Biochemist: Which surface does the antibody Fv cover on our target, the bacterial inducible methylated-DNA--protein-cysteine methyltransferase?

The target sequence: MNHGFFEQVYQIVAKIPEGQVATYSQIARALEQPHNARVVGWAMRQAPADRNLPCHRVVKKTGELAPAFTEQRALLENEGVPFDTRGRVQLTACNWNQ

The starting Fv: VH: QVQLQESGPGLVKPSETLSLTCTVSGFSISSSSLHWVRQAPGKGLEWLGVIIVGLQIRYNTPFTSRLTISVDTSKNQFSLKLSSVTAADTAVYYCAREDGDALAHWGQGTLVTVSS VL: EIVLTQSPDFQSVTPKEKVTITCRASQSVDDYLHWYQQKPDQSPKLLIKHASTLVSGIPSRFSGSGSGTDFTLTINSLEAEDAATYYCQQNDDIPPTFGQGTKLEIK

Backbone model:
Amino acid sequence: MNHGFFEQVYQIVAKIPEGQVATYSQIARALEQPHNARVVGWAMRQAPADRNLPCHRVVKKTGELAPAFTEQRALLENEGVPFDTRGRVQLTACNWNQ
Amino acid sequence: QVQLQESGPGLVKPSETLSLTCTVSGFSISSSSLHWVRQAPGKGLEWLGVIIVGLQIRYNTPFTSRLTISVDTSKNQFSLKLSSVTAADTAVYYCAREDGDALAHWGQGTLVTVSS
Amino acid sequence: EIVLTQSPDFQSVTPKEKVTITCRASQSVDDYLHWYQQKPDQSPKLLIKHASTLVSGIPSRFSGSGSGTDFTLTINSLEAEDAATYYCQQNDDIPPTFGQGTKLEIK
Repeated sequence: MNHGFFEQVYQIVAKIPEGQVATYSQIARALEQPHNARVVGWAMRQAPADRNLPCHRVVKKTGELAPAFTEQRALLENEGVPFDTRGRVQLTACNWNQ
Repeated sequence: QVQLQESGPGLVKPSETLSLTCTVSGFSISSSSLHWVRQAPGKGLEWLGVIIVGLQIRYNTPFTSRLTISVDTSKNQFSLKLSSVTAADTAVYYCAREDGDALAHWGQGTLVTVSS
Repeated sequence: EIVLTQSPDFQSVTPKEKVTITCRASQSVDDYLHWYQQKPDQSPKLLIKHASTLVSGIPSRFSGSGSGTDFTLTINSLEAEDAATYYCQQNDDIPPTFGQGTKLEIK
């Protein structure tokens, strides 16, 4: 019964360009599962380390980062992703719309 | 109008397979996230697994070798099978439907007793 | 897996009083924290989703607050029908988990 939704998430995430971000909701919509952004989050938490996926490029629709992903901000700053004074990604500047 | 109803044998012998069916109405089963949760007598709630119909099935780690969740969309039913049961599997079993990220709709529950 | 610890395990309360139940997560669950009420011999009933969103049809005396690791369910003026066991639940990470429950009784 597993249709490989997690793998489909990983394939989209792998395509997010350096310096850009996507939201969990964008990925869910791209997979025609707009109600399942939380399941995208489950897939991201289980991403295989040996795939070297750019998991840091996935953020909340508010621009907030995942709290448990402590190095996420530094990784995004190294790619030139802009942040506001509250520590949120400025999505209008770097949101990937693929 | 949303309804879920568990059914199945109330008594199962040790080492056998517990089999339950949840019959649903008032919503489309084919786009639903459907969960099984159990509660041992006098104890708390324990999540068993979810079927996101047509998309994904996930089981709680202790149950991955014994638990099967399946769906029959033509009958508006989804099912639970738990193999190799022991007395520790005695519980009230609930089916539940996720709506808005939370378990918004629950069946009434069915007690399954594992006893020789 | 994420452990949710509720406090207190049990509380005997007088009608009309304010009741506060806490839920602490072993790691951040953002706002993916939900509250359920279970009366004796009944199914759980969803009260609050996403930490603070009151479900339609639930009395306004119920409220929820918190984010991250520390969450609170408040009943501002306890009614007799609120005698029940209350559970928090997270589904930020798989597997979804429940707190151990808080039983409220009416004096």

Structural biologist: It covers a hydrophobic patch formed by target F5, F6, V39 and W42, along with the basic residues R38, R45 and K60. Everything said here about structures and binding comes from computational prediction, not measurement. Numbering runs sequentially along each chain.

Biochemist: What does heavy-chain G54L do in CDR-H2?

Structural biologist: The glycine has no lasting target contact. With leucine, predicted affinity increases, making this variant the incumbent. L54 rests against target F5. Heavy-chain I52 gains target F6 and W42, and heavy-chain V53 gains Q33, while heavy-chain L55 releases F5 and Q33. The loop probably covers the aromatic patch better.

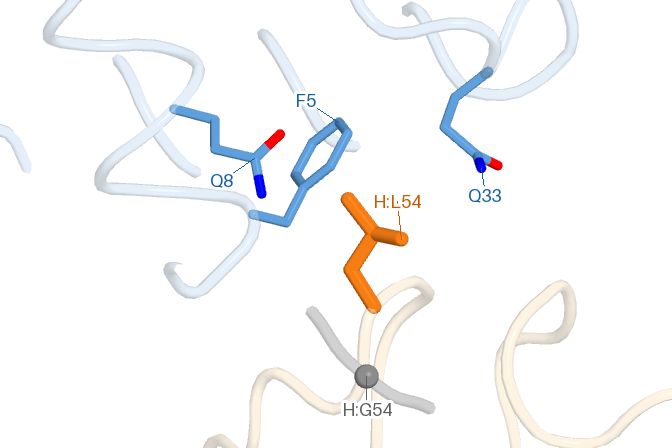
Heavy-chain G54L near target F5, Q8 and Q33, with the old binder overlaid on the new pose (old side chain gray, new orange, target blue). Only one of the repeated predictions is pictured each time, with dashes for its possible hydrogen bonds; only those that persist from model to model count as bonds in the text.

Biochemist: And light-chain N91S, in CDR-L3?

Structural biologist: N91 lies against target R38 and makes a backbone hydrogen bond to W42. Computed binding goes down sharply. No reliable pose emerges, so the cause is unclear.

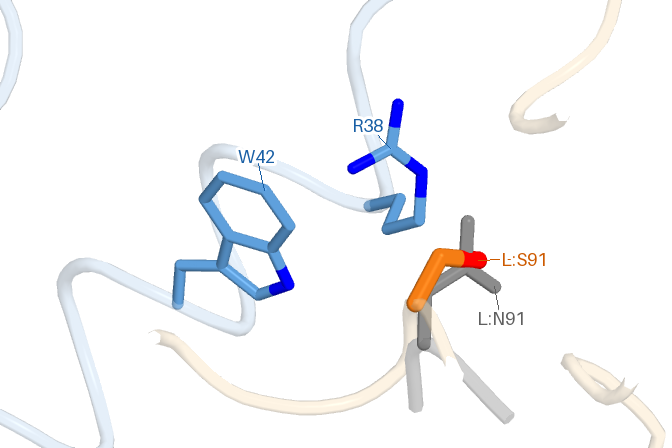
Light-chain N91S with target R38 and W42.

Biochemist: What about heavy-chain S33N and Q56S with light-chain I94L?

Structural biologist: S33 grazes target N36, Q56 touches target F6 and hydrogen-bonds to the F5 and F6 backbone, and I94 meets target W42 and Q46. This variant is predicted to bind better and becomes the incumbent. N33 hydrogen-bonds to N36, S56 keeps the F5 bond, L94 keeps W42, and heavy-chain I52 gains F5. The new polar pairing may help, but no mutation can be credited alone.

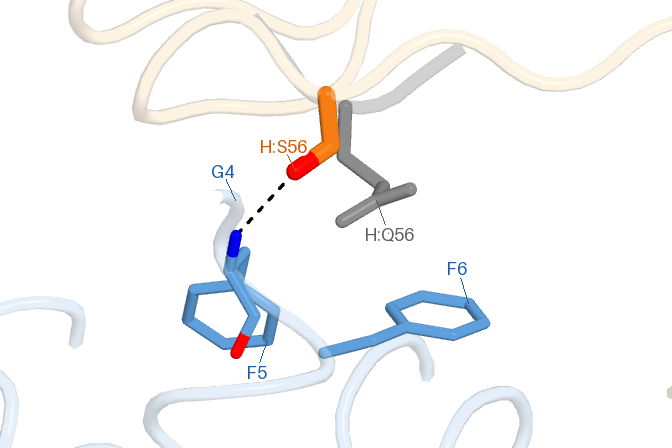
Heavy-chain Q56S beside target G4, F5 and F6.

Biochemist: How does heavy-chain I29V fare with light-chain N91S and D92H?

Structural biologist: I29 has no stable contact, and N91 meets target R38 and W42. D92 forms a salt bridge with target R45 and backbone hydrogen bonds to W42 and R45. The variant comes out behind in the prediction. S91 retains its partners and adds a backbone bond to R38, while H92 loses the salt bridge. Light-chain L94 gains target F6 and heavy-chain V53 loses F5, so several causes are possible.

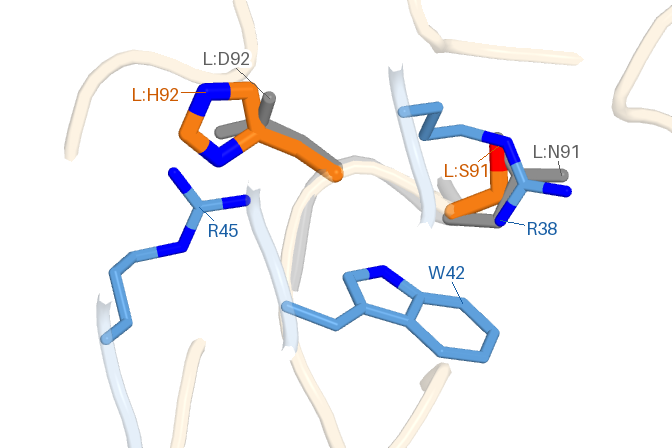
Light-chain N91S and D92H with target R38, W42 and R45.

Biochemist: And just heavy-chain I29V with light-chain D92H?

Structural biologist: Of these, only D92 engages the target, at W42 and R45. Predicted affinity is about unchanged, and the incumbent stays. H92 keeps the backbone bonds without the salt bridge, suggesting that the bridge is dispensable and N91S caused the previous loss.

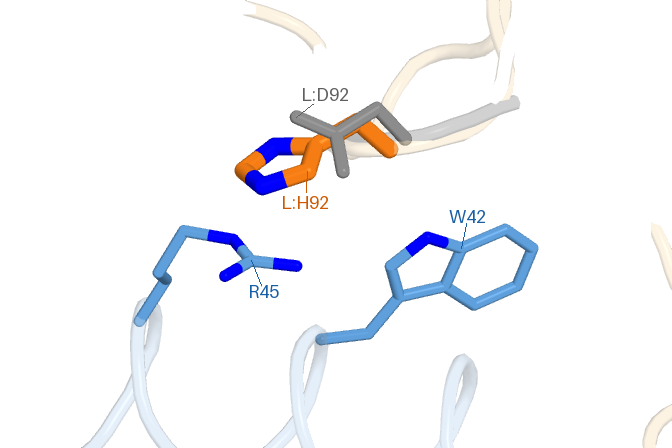
Light-chain D92H beside target W42 and R45.

Biochemist: Then what does light-chain N91S do alone on this incumbent?

Structural biologist: N91 again starts against target R38 and W42. The variant is inferior by the score. Serine still touches R38 and makes backbone bonds to both, so the contacts don't explain the preference for asparagine.

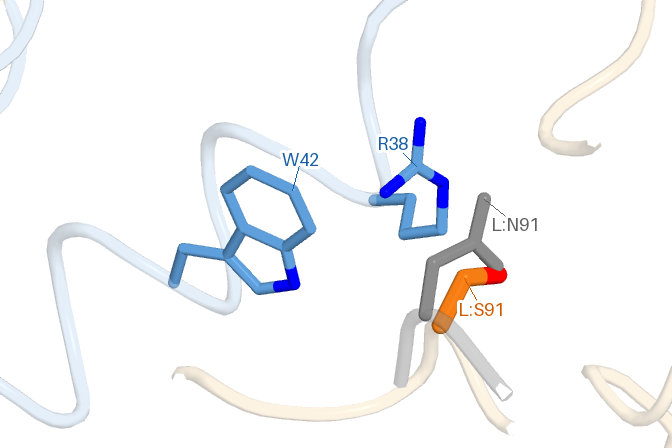
Light-chain N91S near target R38 and W42.

Biochemist: Suppose heavy-chain S31T accompanies light-chain N91S and D92H.

Structural biologist: S31, in CDR-H1, has no regular partner, while the light-chain pair engages target R38, W42 and R45. Predicted affinity decreases greatly. T31 finds no partner either, and the backbone bonds persist without the R45 salt bridge. N91S probably contributes, but the size of the drop is unexplained.

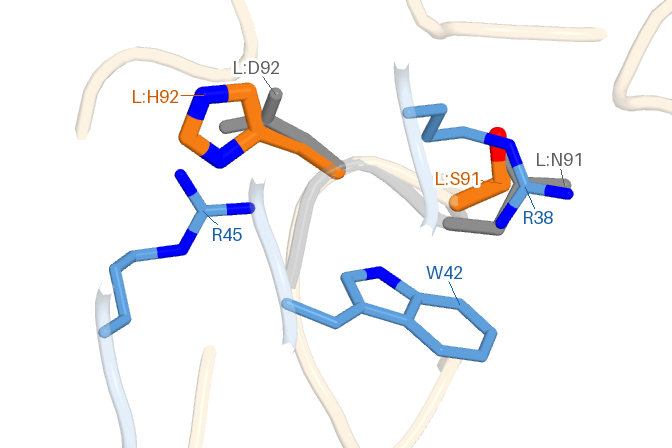
Light-chain N91S and D92H beside target R38, W42 and R45.

Biochemist: What about heavy-chain L55G and G100S?

Structural biologist: Neither L55 in CDR-H2 nor G100 in CDR-H3 consistently touches the target in the incumbent. Computed binding goes up, and both mutations are carried forward. G55 brushes target G4, S100 makes no lasting contact, and heavy-chain S56 gains a hydrogen bond to the target F6 backbone. Glycine may let the loop settle closer, though its effect isn't isolated.

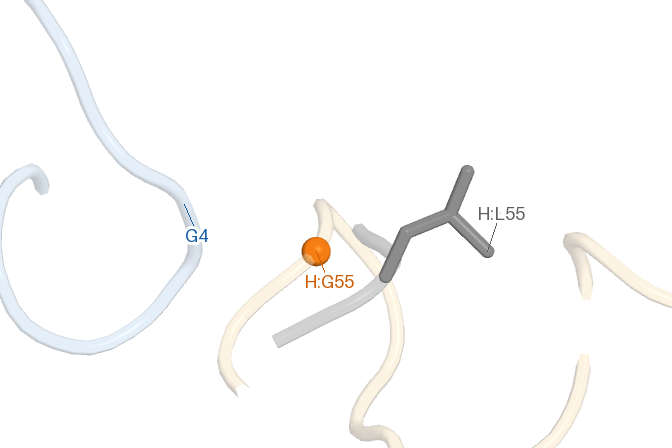
Heavy-chain L55G next to target G4.

Biochemist: How do heavy-chain S56H and E98L do with light-chain Y32D?

Structural biologist: S56 bonds to the backbone of target F5 and F6. E98 forms a salt bridge with target R38, and Y32 leans on that arginine. The variant is predicted to bind far worse, with no dependable pose. Disturbing the backbone bonds and R38's surroundings together may be too much.

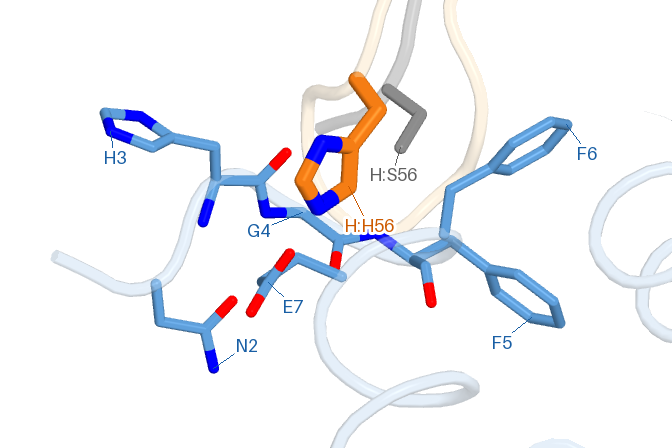
Heavy-chain S56H, overlaid on the earlier pose, with target N2 through E7.

Biochemist: And heavy-chain E98Y by itself?

Structural biologist: This CDR-H3 glutamate pairs with target R38. Computed binding goes down steeply. The Fv adopts a different pose, with Y98 touching target E32 and hydrogen-bonding to the R29 backbone. The lost charge pair probably helps fix the original orientation.

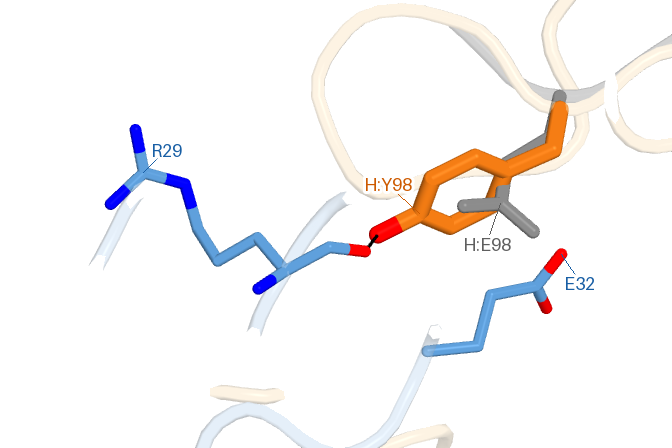
Heavy-chain E98Y near target R29 and E32, with the old binder overlaid on the new pose.

Biochemist: What happens with light-chain L94F?

Structural biologist: L94 sits against target W42. The variant comes out roughly level in the prediction, so leucine stays. F94 reaches target W42 and Q46, but heavy-chain I52 loses W42 and light-chain D93 loses its packing against R45. The gains and losses may cancel.

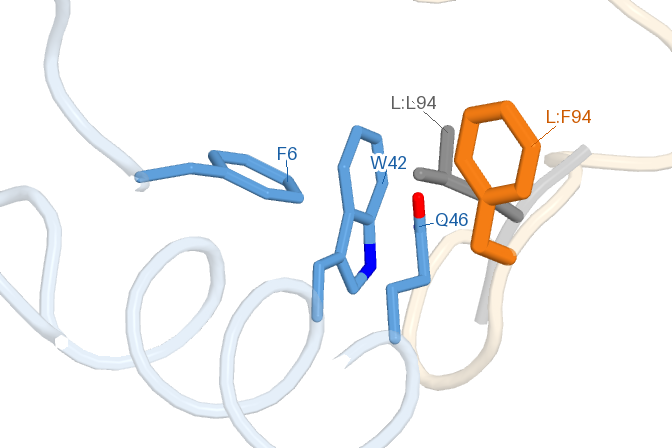
Light-chain L94F with target F6, W42 and Q46.

Biochemist: What about heavy-chain S56Y?

Structural biologist: The serine touches target F6 and bonds to the F5 and F6 backbone. Tyrosine is far inferior by the score. It lies against target G4 and F5 without those bonds, while heavy-chain I52 loses F5 and F6 and heavy-chain V53 loses F5. In this setting, the ring seems to push the loop off the patch.

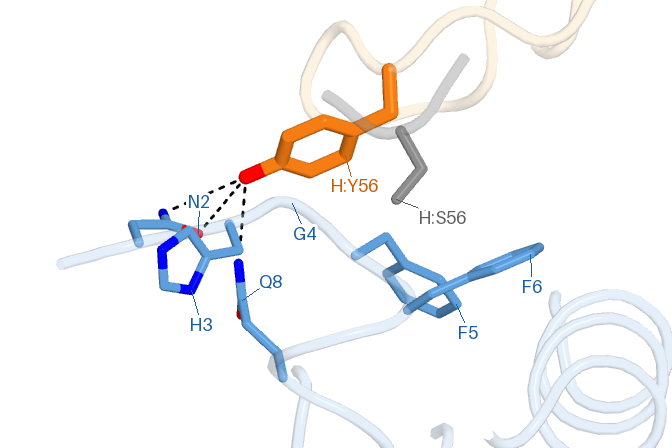
Heavy-chain S56Y among target N2 through F6 and Q8.

Biochemist: And heavy-chain V53L with light-chain Y32F and D92E?

Structural biologist: V53 contacts target F5 and Q33, Y32 meets target R38, and D92 engages target W42 and R45. Predicted affinity decreases. Each replacement keeps its partners, but E92 loses the backbone bond to R45, and heavy-chain L54 loses F5. Even conservative mutations may disturb the fit, though these can't be separated.

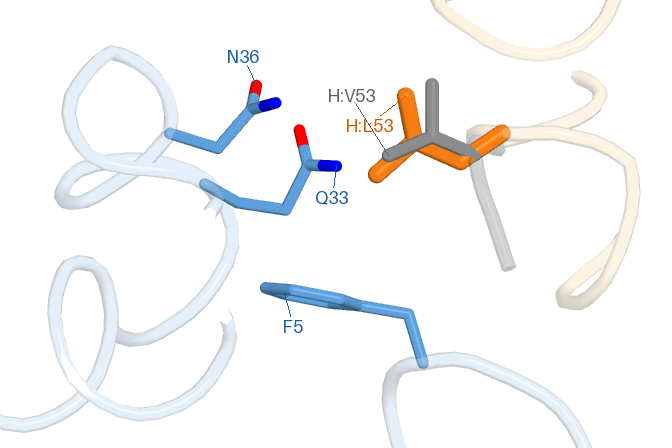
Heavy-chain V53L with target F5, Q33 and N36.

Biochemist: How about heavy-chain V50L and S56L?

Structural biologist: V50 only skims target W42, while S56 holds the target F5 and F6 backbone. This pair comes out far behind in the prediction. L50 presses against W42, and L56 touches target N2 and F6 without the hydrogen bonds. Heavy-chain I52 loses F6, light-chain P96 loses W42, and light-chain N91 loses its backbone bond to target R38. The added bulk plausibly displaces neighbors.

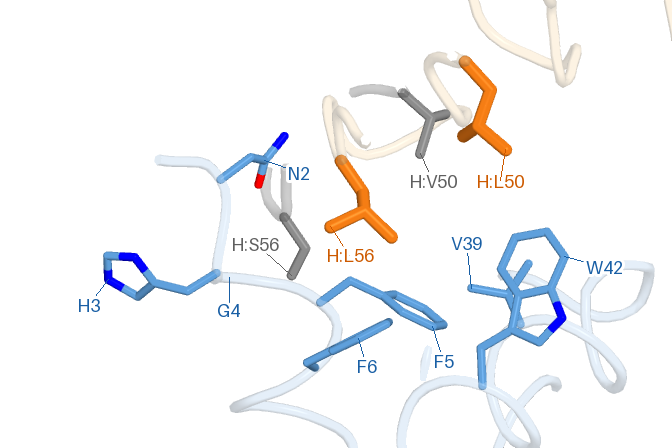
Heavy-chain S56L and V50L with target N2 through F6, V39 and W42.

Biochemist: What do heavy-chain I52N, S56F and E98T do together?

Structural biologist: I52 spans target F5, F6, V39 and W42, S56 bonds to the target backbone, and E98 pairs with target R38. The variant is predicted to bind much worse and cannot be placed reliably. It probably gives up hydrophobic and charged anchors at once.

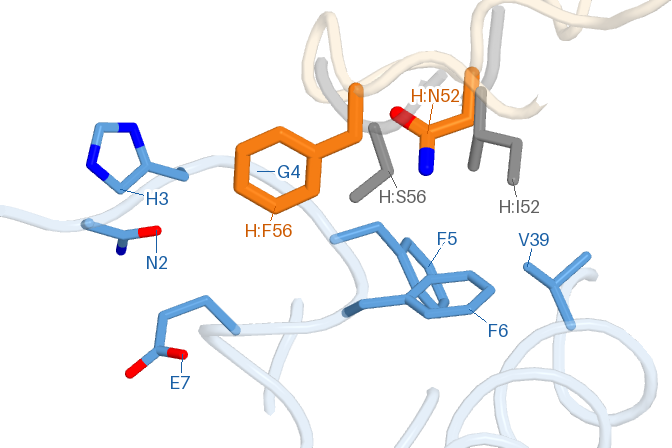
Heavy-chain S56F and I52N, overlaid on the earlier pose, with target N2 through E7 and V39.

Biochemist: And heavy-chain S56L with light-chain L94K?

Structural biologist: S56 engages target F5 and F6, and L94 covers target W42. Predicted affinity decreases sharply, and the pose is uncertain. Leucine lacks serine's hydroxyl, and lysine brings charge to a hydrophobic contact, so either could contribute.

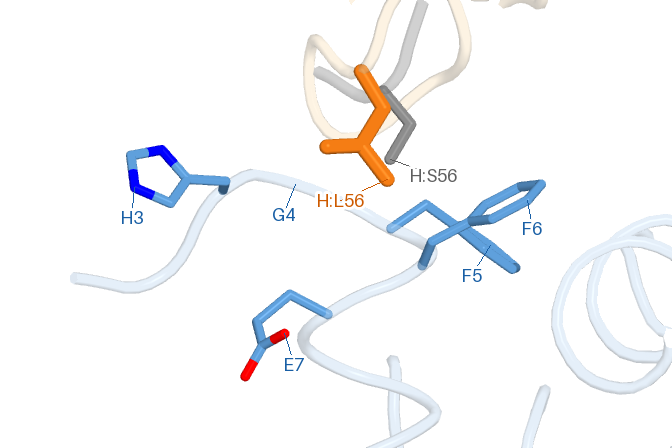
Heavy-chain S56L, overlaid on the earlier pose, beside target H3 through E7.

Biochemist: What does heavy-chain E98I do?

Structural biologist: It replaces the glutamate paired with target R38. Computed binding goes down a long way, leaving no trustworthy pose. As with tyrosine, the likely cause is that a neutral side chain cannot balance the arginine's charge.

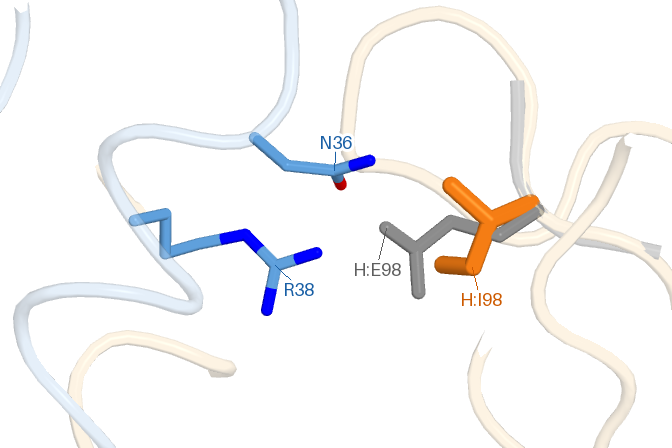
Heavy-chain E98I, overlaid on the earlier pose, near target N36 and R38.

Biochemist: How do heavy-chain S56F and R58F fare?

Structural biologist: S56 bonds to the target F5 and F6 backbone, while R58 touches F6 and hydrogen-bonds to target Q46. The variant is predicted to bind about equally well, so the incumbent stays. F56 meets F5, and F58 spreads over target F5, F6, V39 and W42. Heavy-chain I52 loses F5, F6 and V39, while heavy-chain V53 adds a backbone bond to target Q33 and heavy-chain L54 reaches target E32. F58 may take over I52's role, offsetting a bulky residue at 56.

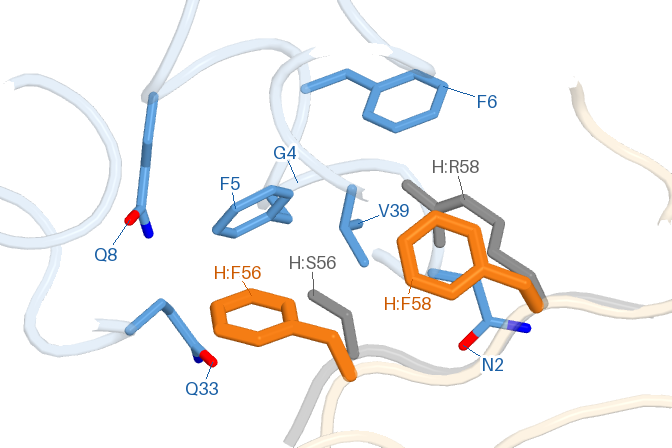
Heavy-chain R58F and S56F near target F5, F6, Q33 and V39, with the old binder overlaid on the new pose.

Biochemist: Which design is best overall?

Structural biologist: The incumbent carrying heavy-chain S33N, G54L, L55G, Q56S and G100S with light-chain I94L. It is predicted to bind far better than the start, with a confidently modelled interface.

Its sequence: VH: QVQLQESGPGLVKPSETLSLTCTVSGFSISSSNLHWVRQAPGKGLEWLGVIIVLGSIRYNTPFTSRLTISVDTSKNQFSLKLSSVTAADTAVYYCAREDSDALAHWGQGTLVTVSS VL: EIVLTQSPDFQSVTPKEKVTITCRASQSVDDYLHWYQQKPDQSPKLLIKHASTLVSGIPSRFSGSGSGTDFTLTINSLEAEDAATYYCQQNDDLPPTFGQGTKLEIK

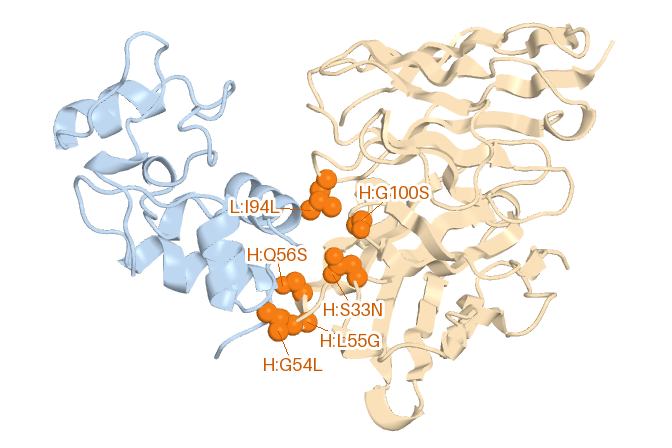
The final complex, with the target pale blue, the binder pale orange and side chains that differ from the start as orange spheres.

Biochemist: So what does this target want from a binder?

Structural biologist: The predictions favor hydrophobic cover over target F5, F6, V39 and W42, supplied by heavy-chain I52, V53 and L54 and light-chain L94 and P96. Beside that patch, they favor a small polar residue at heavy-chain 56 that bonds to the target backbone, perhaps helped by glycine at 55. Heavy-chain N33 and R58 add hydrogen bonds to target N36 and Q46.

Around target R38, they favor the acidic heavy-chain E98 and D101, with light-chain Y32 and N91 alongside. Light-chain D30 pairs with target K60, and light-chain D92 and D93 with target R45, although D92's charge appears dispensable.

They argue against hydrophobic or aromatic replacements for heavy-chain E98, serine at light-chain 91, and bulk at heavy-chain 56, where a large replacement for serine breaks even only alongside heavy-chain R58F.